Side-chain changes in a minibinder modelled against a Lachnospiraceae glycosyltransferase 2-like domain-containing protein

Target sequence: MNDGKVSVLMSVYDGETVSNLNTALKSIKKQSYIPDEVIIVKDGALKKELDDAVSDFAASFENVNIVPLKKNRGLGIALAAGLRACSYEFVARMDSDDISLFERFKIQREFLLKHKDISALGSDISEFIDEGHILRTKRMPATYEQLYRYGRFRNPLNHMSVMFRRADILKVGGYIHFPGLEDYHLWCRLLAGGFKIANTKTVLIYARLGNSLDFSKRRGGIKYFMQYLRLRFFQLSIGYTNLFEFIGGSFLSSVICLIPATFRNVVYKVLRK

Starting binder sequence: DEEEELEEFLRELRRAMKEFREEIREFKKNSNNDNDEIDIVLAFVEILFEVLTRPFEFLLRELRRRRRRR

Folding the sequences together gives this model.
């Protein structure tokens, strides 16, 4: 299917706030290229306020398809269901709490129309806590050649910024259940399958961060480390990485994931006298 | 308390690494032969388990030593 049209794919679950969701949905309505459809997956039952916000958006925006799931199944399963409901060549992935910048869909669509060999296109992002206050900008390598090497050890695309070719994503099996790393798992399958990815060297998303207290407590941990080990083994099993890269990536993941702030105090106590 | 937190962390890590080793063994059963690479992976995971747990076991031993009163 080569229609040059854009489906927006968003999953919403009951942990989202009405204010965040309305901000995200407003950014879709304000795009310079108006998307040709919006797919909203309700990942389990939503509280009334969230449910009303979704319904109000569907009433005010042309061509919205709501895909309800009976229970929260997690992002991978929710996006798999939503991807099957997408009708058009390009899928713009969007988190329910982020802001797509004014020209995001136009820029990414035009890029993919021009560069037919690129299957998934991400961007740089700027992270914020409160609307209007940018904390930092996360910049990504731009070219397929850089990203092929980068993707062996680091997630090569900012998931909330990606526009991809629906057909190519489906050829590698689409989204699957892989909590915490659903996107990285998908990018590894694309790259191992010979598909190309890229990033535009421009910020196209304002990505919302949680508050600093919750933020520090949710990073790392044994569960996240184990998901990384499973991913590293998966990369090896499909031929994306070799044994040395598996070993190196596994050590890298252990350093990043297993030094929680709480154990720093224990280390200081032991090292003093 | 820090000793209890470290004990729980080590218990969880040991359980998680055991589960991962079983997942790899299950993958090996379901794959074709020429599993030398998977055997190397299993050996590495055993070494990784030891490398990861030893510093925390050392810290736990030192916390217990410092907590003992005379």

The site was a largely hydrophobic, helical surface near the target's C-terminus. The 70-residue binder lay along it with two helices joined by a loop, and binder E2 and E23 formed salt bridges with target K269 and R230, respectively. All structures and effects on binding described here were computed, and none was measured in a laboratory. Each trial was made from, and compared with, the running best, initially the starting binder.

Trial 1 changed M to K at position 17 and F to L at position 20, both in the first helix. The calculation was essentially indifferent, and neither change was kept. K17 gave up methionine's contacts with target M226 and L229, while the smaller L20 held those two but lost R230 and F233. New contacts elsewhere may have compensated: binder E19 paired with target R230, and binder F49 met target F225 and L229.

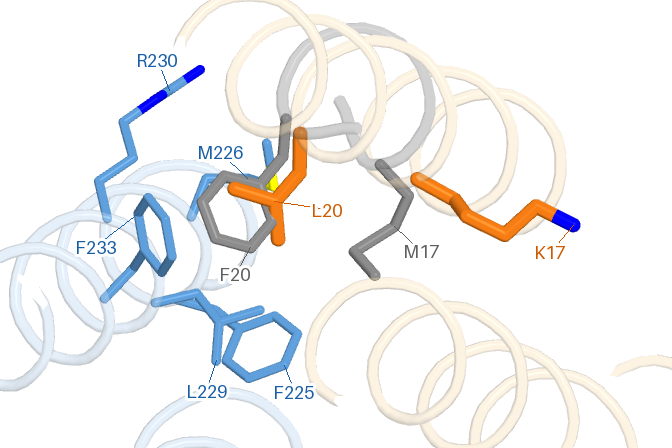
M to K at position 17 and F to L at position 20 near target M226, L229 and F233, with old side chains gray, new ones orange and target residues blue. These views use one predicted model apiece and draw its polar contacts as dashes; only those that persist from model to model count as bonds in the text.

In trial 2, I to E at position 24 and L to F at position 63 were strongly disfavored by the calculation and discarded. These residues, one on each helix, had rested on target F233 and V266, respectively. The variant could not be placed reliably, so its contacts were unknown. A charge beside an aromatic ring or extra bulk against valine could each have been responsible.

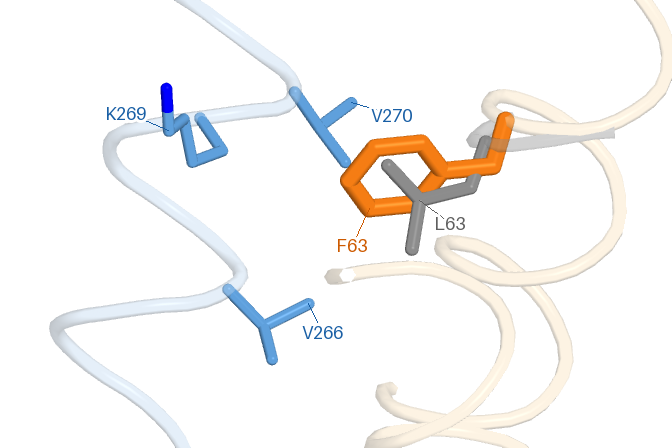
L to F at position 63, with target V266, K269 and V270.

Trial 3 introduced E to R at position 12 and E to Y at position 23, in the first helix. The calculation disfavored the pair, which was dropped. R12 lay more fully against target I222 than glutamate had, and Y23 touched target R230 and F233. Uncharged tyrosine could not preserve the salt bridge to R230, however, and that loss may have outweighed the added packing.

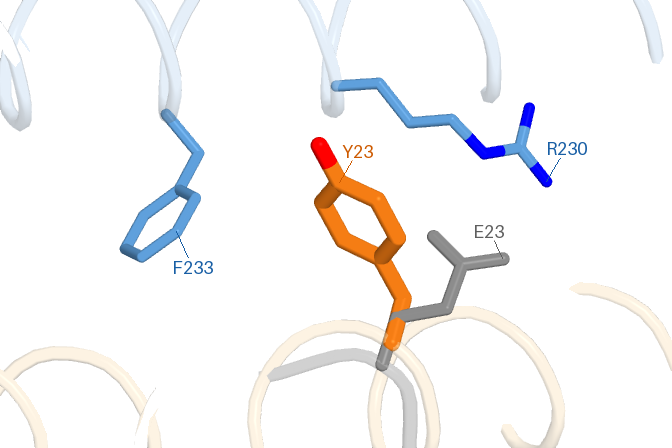
E to Y at position 23, with target R230 and F233.

Trial 4, E to H at position 23 with I to M at position 40, was heavily disfavored, leaving the running best unchanged. H23 met target F233 but lost all contact with R230. In the second helix, M40 leaned on target L243 as isoleucine had. The missing salt bridge was again the likelier cause, although the two changes were not separated.

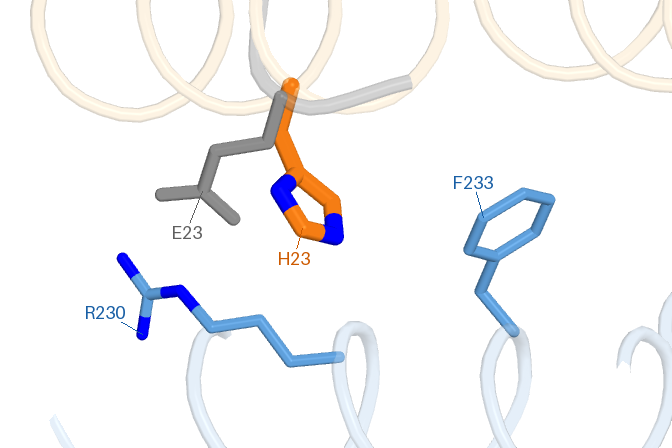
E to H at position 23, with target R230 and F233.

Trial 5 made a single change in the second helix, L to F at position 48. It was favored by the calculation and became the running best. Leucine had reached only target L229, whereas phenylalanine also reached F225, S250, F251 and S254. Binder L13 gained target F225, and binder L52 lost S254. The larger ring apparently filled a partly aromatic hollow that leucine had left underoccupied.

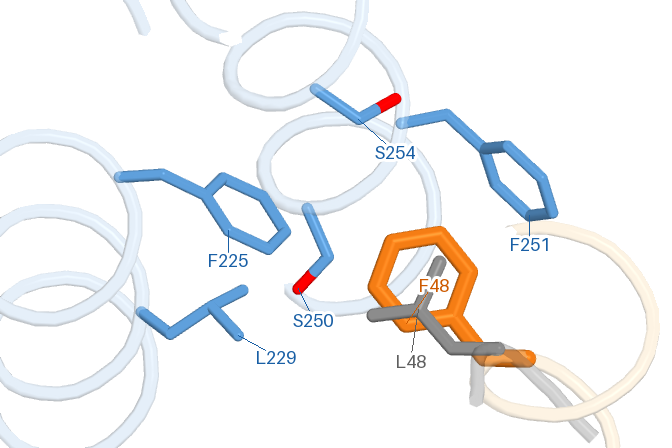
L to F at position 48, with target F225, L229, S250, F251 and S254.

In trial 6, F to Q at position 9 and F to Y at position 56 were together favored, and both were carried forward. In the first helix, F9 had contacted target I222, L258 and F263, but Q9 only grazed I222. In the second, Y56 brushed I222 as well as the L258 that phenylalanine had skimmed. Binder L13 also settled against target I222. These contacts did not readily explain the gain, and neither change could be credited alone.

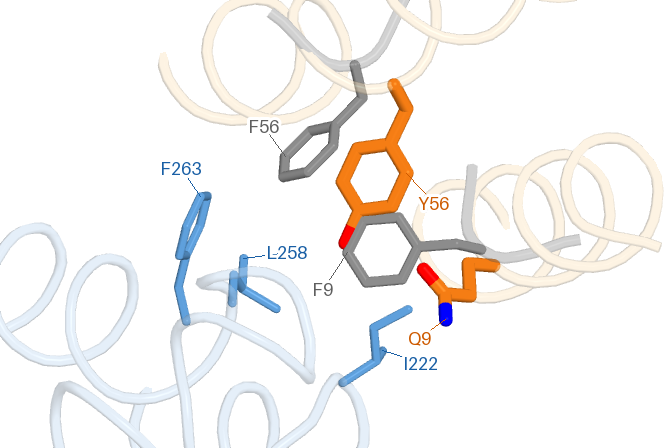
F to Q at position 9 and F to Y at position 56, with target I222, L258 and F263.

Trial 7 combined N to M at position 33, in the loop, with F to L at position 49, in the second helix. The calculation favored this variant, making it the running best. Asparagine had made no lasting target contact, while methionine lay across target F233, L236 and S237. Binder E37 and I38 lost their contacts with L236 and F233, respectively, and position 49 stayed off the target. A flexible nonpolar chain covering this greasy patch plausibly accounted for the gain, though it was not tested alone.

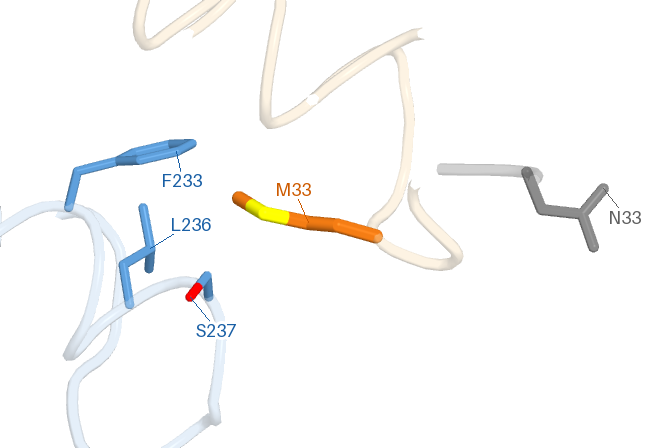
N to M at position 33, with target F233, L236 and S237 and the earlier binder superimposed on the new pose.

Trial 8, R to I at position 66 near the end of the second helix, was neither favored nor disfavored and was not adopted. Arginine had rested on target V270 and hydrogen-bonded to its backbone, whereas isoleucine met target K273 instead. The hydrogen bond therefore seemed dispensable.

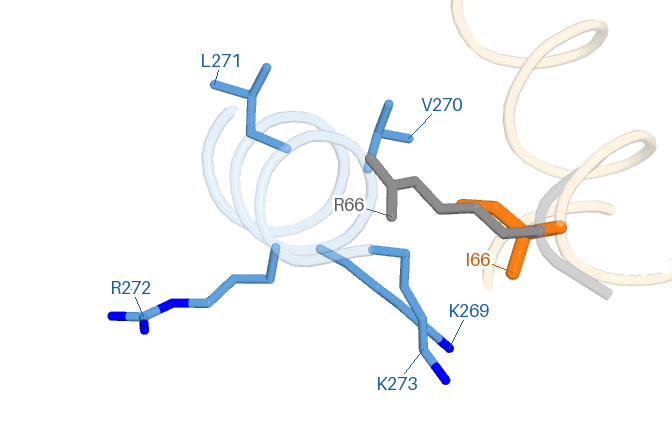
R to I at position 66, with target residues K269 through K273.

Trial 9 changed A to Q at position 16 and E to R at position 23. The calculation strongly disfavored the combination, and it was set aside. Q16 kept alanine's contact with target M226 and added a hydrogen bond to R230. R23 made no stable contact, and binder M33 slipped off target F233. Replacing the acidic partner of R230 with a like charge probably cost more than the hydrogen bond returned.

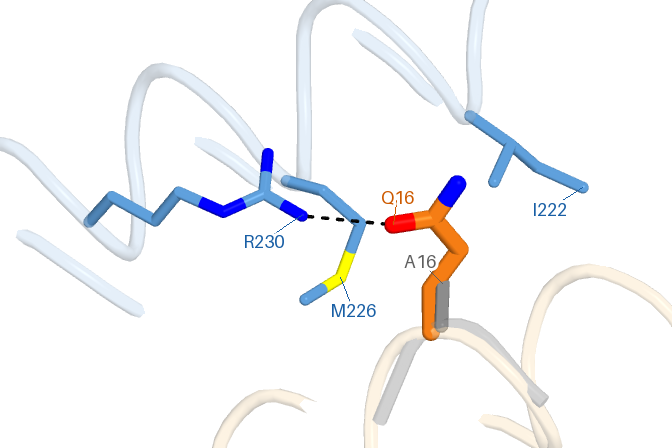
A to Q at position 16, with target I222, M226 and R230.

In trial 10, D to G at position 36 and I to T at position 47 proved about neutral and were not retained. Neither of these second-helix positions engaged the target before or after, which may explain the tolerance. Elsewhere, binder L6 came to touch target F263.

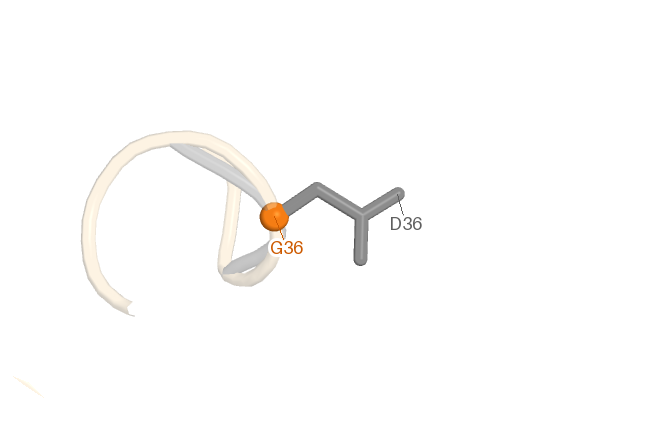
D to G at position 36, with no target residue close enough to draw.

Trial 11 paired E to P at position 5 with P to F at position 55. It was sharply disfavored by the calculation and went no further. The original residues had skimmed target T262 and F263, respectively, and both replacements lost touch. Binder L13 left target F225 and binder M17 left M226 and L229, although binder E19 gained R230 and binder L49 gained M226. Proline disturbs helices, so adding one to the first helix and removing one from the second may have shifted their packing.

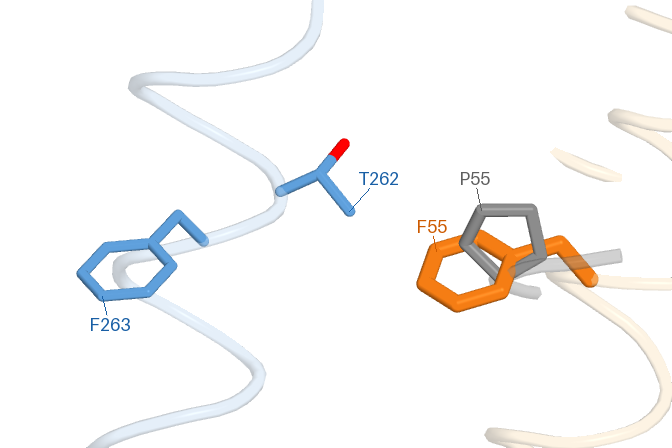
P to F at position 55, with target T262 and F263.

The calculation showed no real preference in trial 12, R to E at position 65 with R to I at position 66, and the running best stood. Position 65 stayed clear of the target with either charge. I66 only brushed target K269 and V270, and binder L6 again met target F263. As before, losing the hydrogen bond to V270 carried no evident penalty.

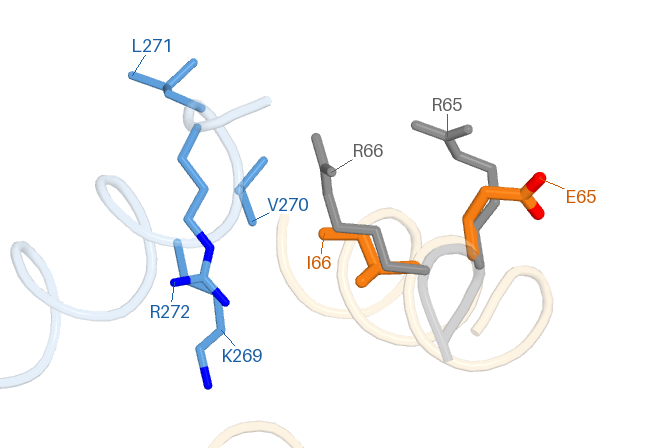
R to E at position 65 and R to I at position 66, with target residues K269 through R272.

Trial 13, E to D at position 2, left predicted binding about level and was not kept. The shorter acid, at the start of the first helix, packed less against target K269 but preserved the salt bridge to it and the contact with V266. Binder L6 once more touched target F263. Either acid appeared adequate here.

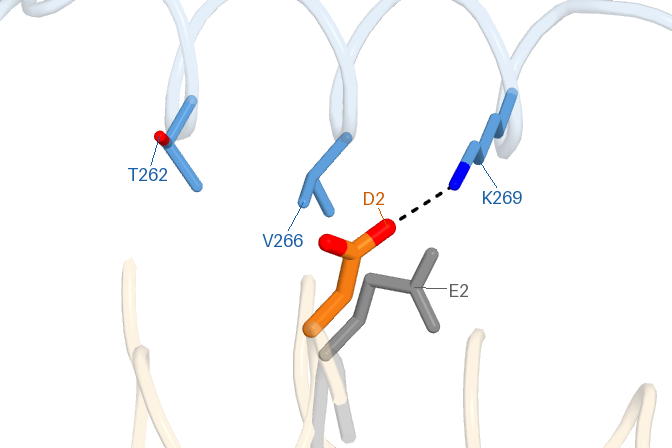
E to D at position 2, with target T262, V266 and K269.

Trial 14 changed E to Q at position 12 and A to G at position 16, with no appreciable effect in the calculation, so neither was adopted. Q12 rested on target I222 as glutamate had, suggesting that this contact needed no charge. G16, lacking alanine's methyl group, only grazed target M226 and R230, while the contact between binder L6 and target F263 recurred.

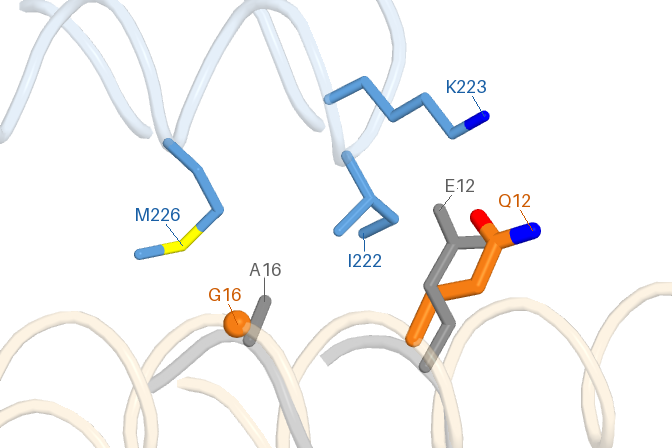
E to Q at position 12 and A to G at position 16, with target I222, K223 and M226.

The overall best was the design from trial 7, carrying Q9, M33, F48, L49 and Y56. It was strongly favored over the starting binder, and its interface was predicted with confidence.

Final binder sequence: DEEEELEEQLRELRRAMKEFREEIREFKKNSNMDNDEIDIVLAFVEIFLEVLTRPYEFLLRELRRRRRRR

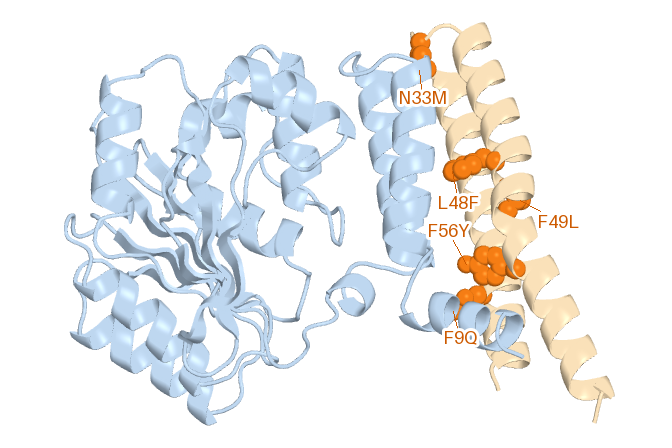
The final complex, with the target pale blue, the binder pale orange and side chains that differ from the start shown as orange spheres.

The predictions favored a long nonpolar binder face with acids opposite the target's basic residues. The clearest preference was for phenylalanine over leucine at binder position 48, among target F225, L229 and F251. Binder L13, M17 and F20 covered the stretch from target I222 to F233, and binder I24, F27, V41 and M33 surrounded F233, the methionine belonging to a favored pair. In the second helix, I40 and F44 covered target L243 through F251, while L52, Y56, L59 and L63 covered L258 through V270.

An acid at binder position 23, facing target R230, appeared important, since every variant without it was disfavored, although each carried a second change. Either acid served at position 2, facing target K269, and positions 36, 47, 65 and 66 tolerated the replacements tried. The predictions argued against neutralizing or reversing the charge at position 23, combining an acid at 24 with a bulky ring at 63, and adding proline at 5 while removing it at 55.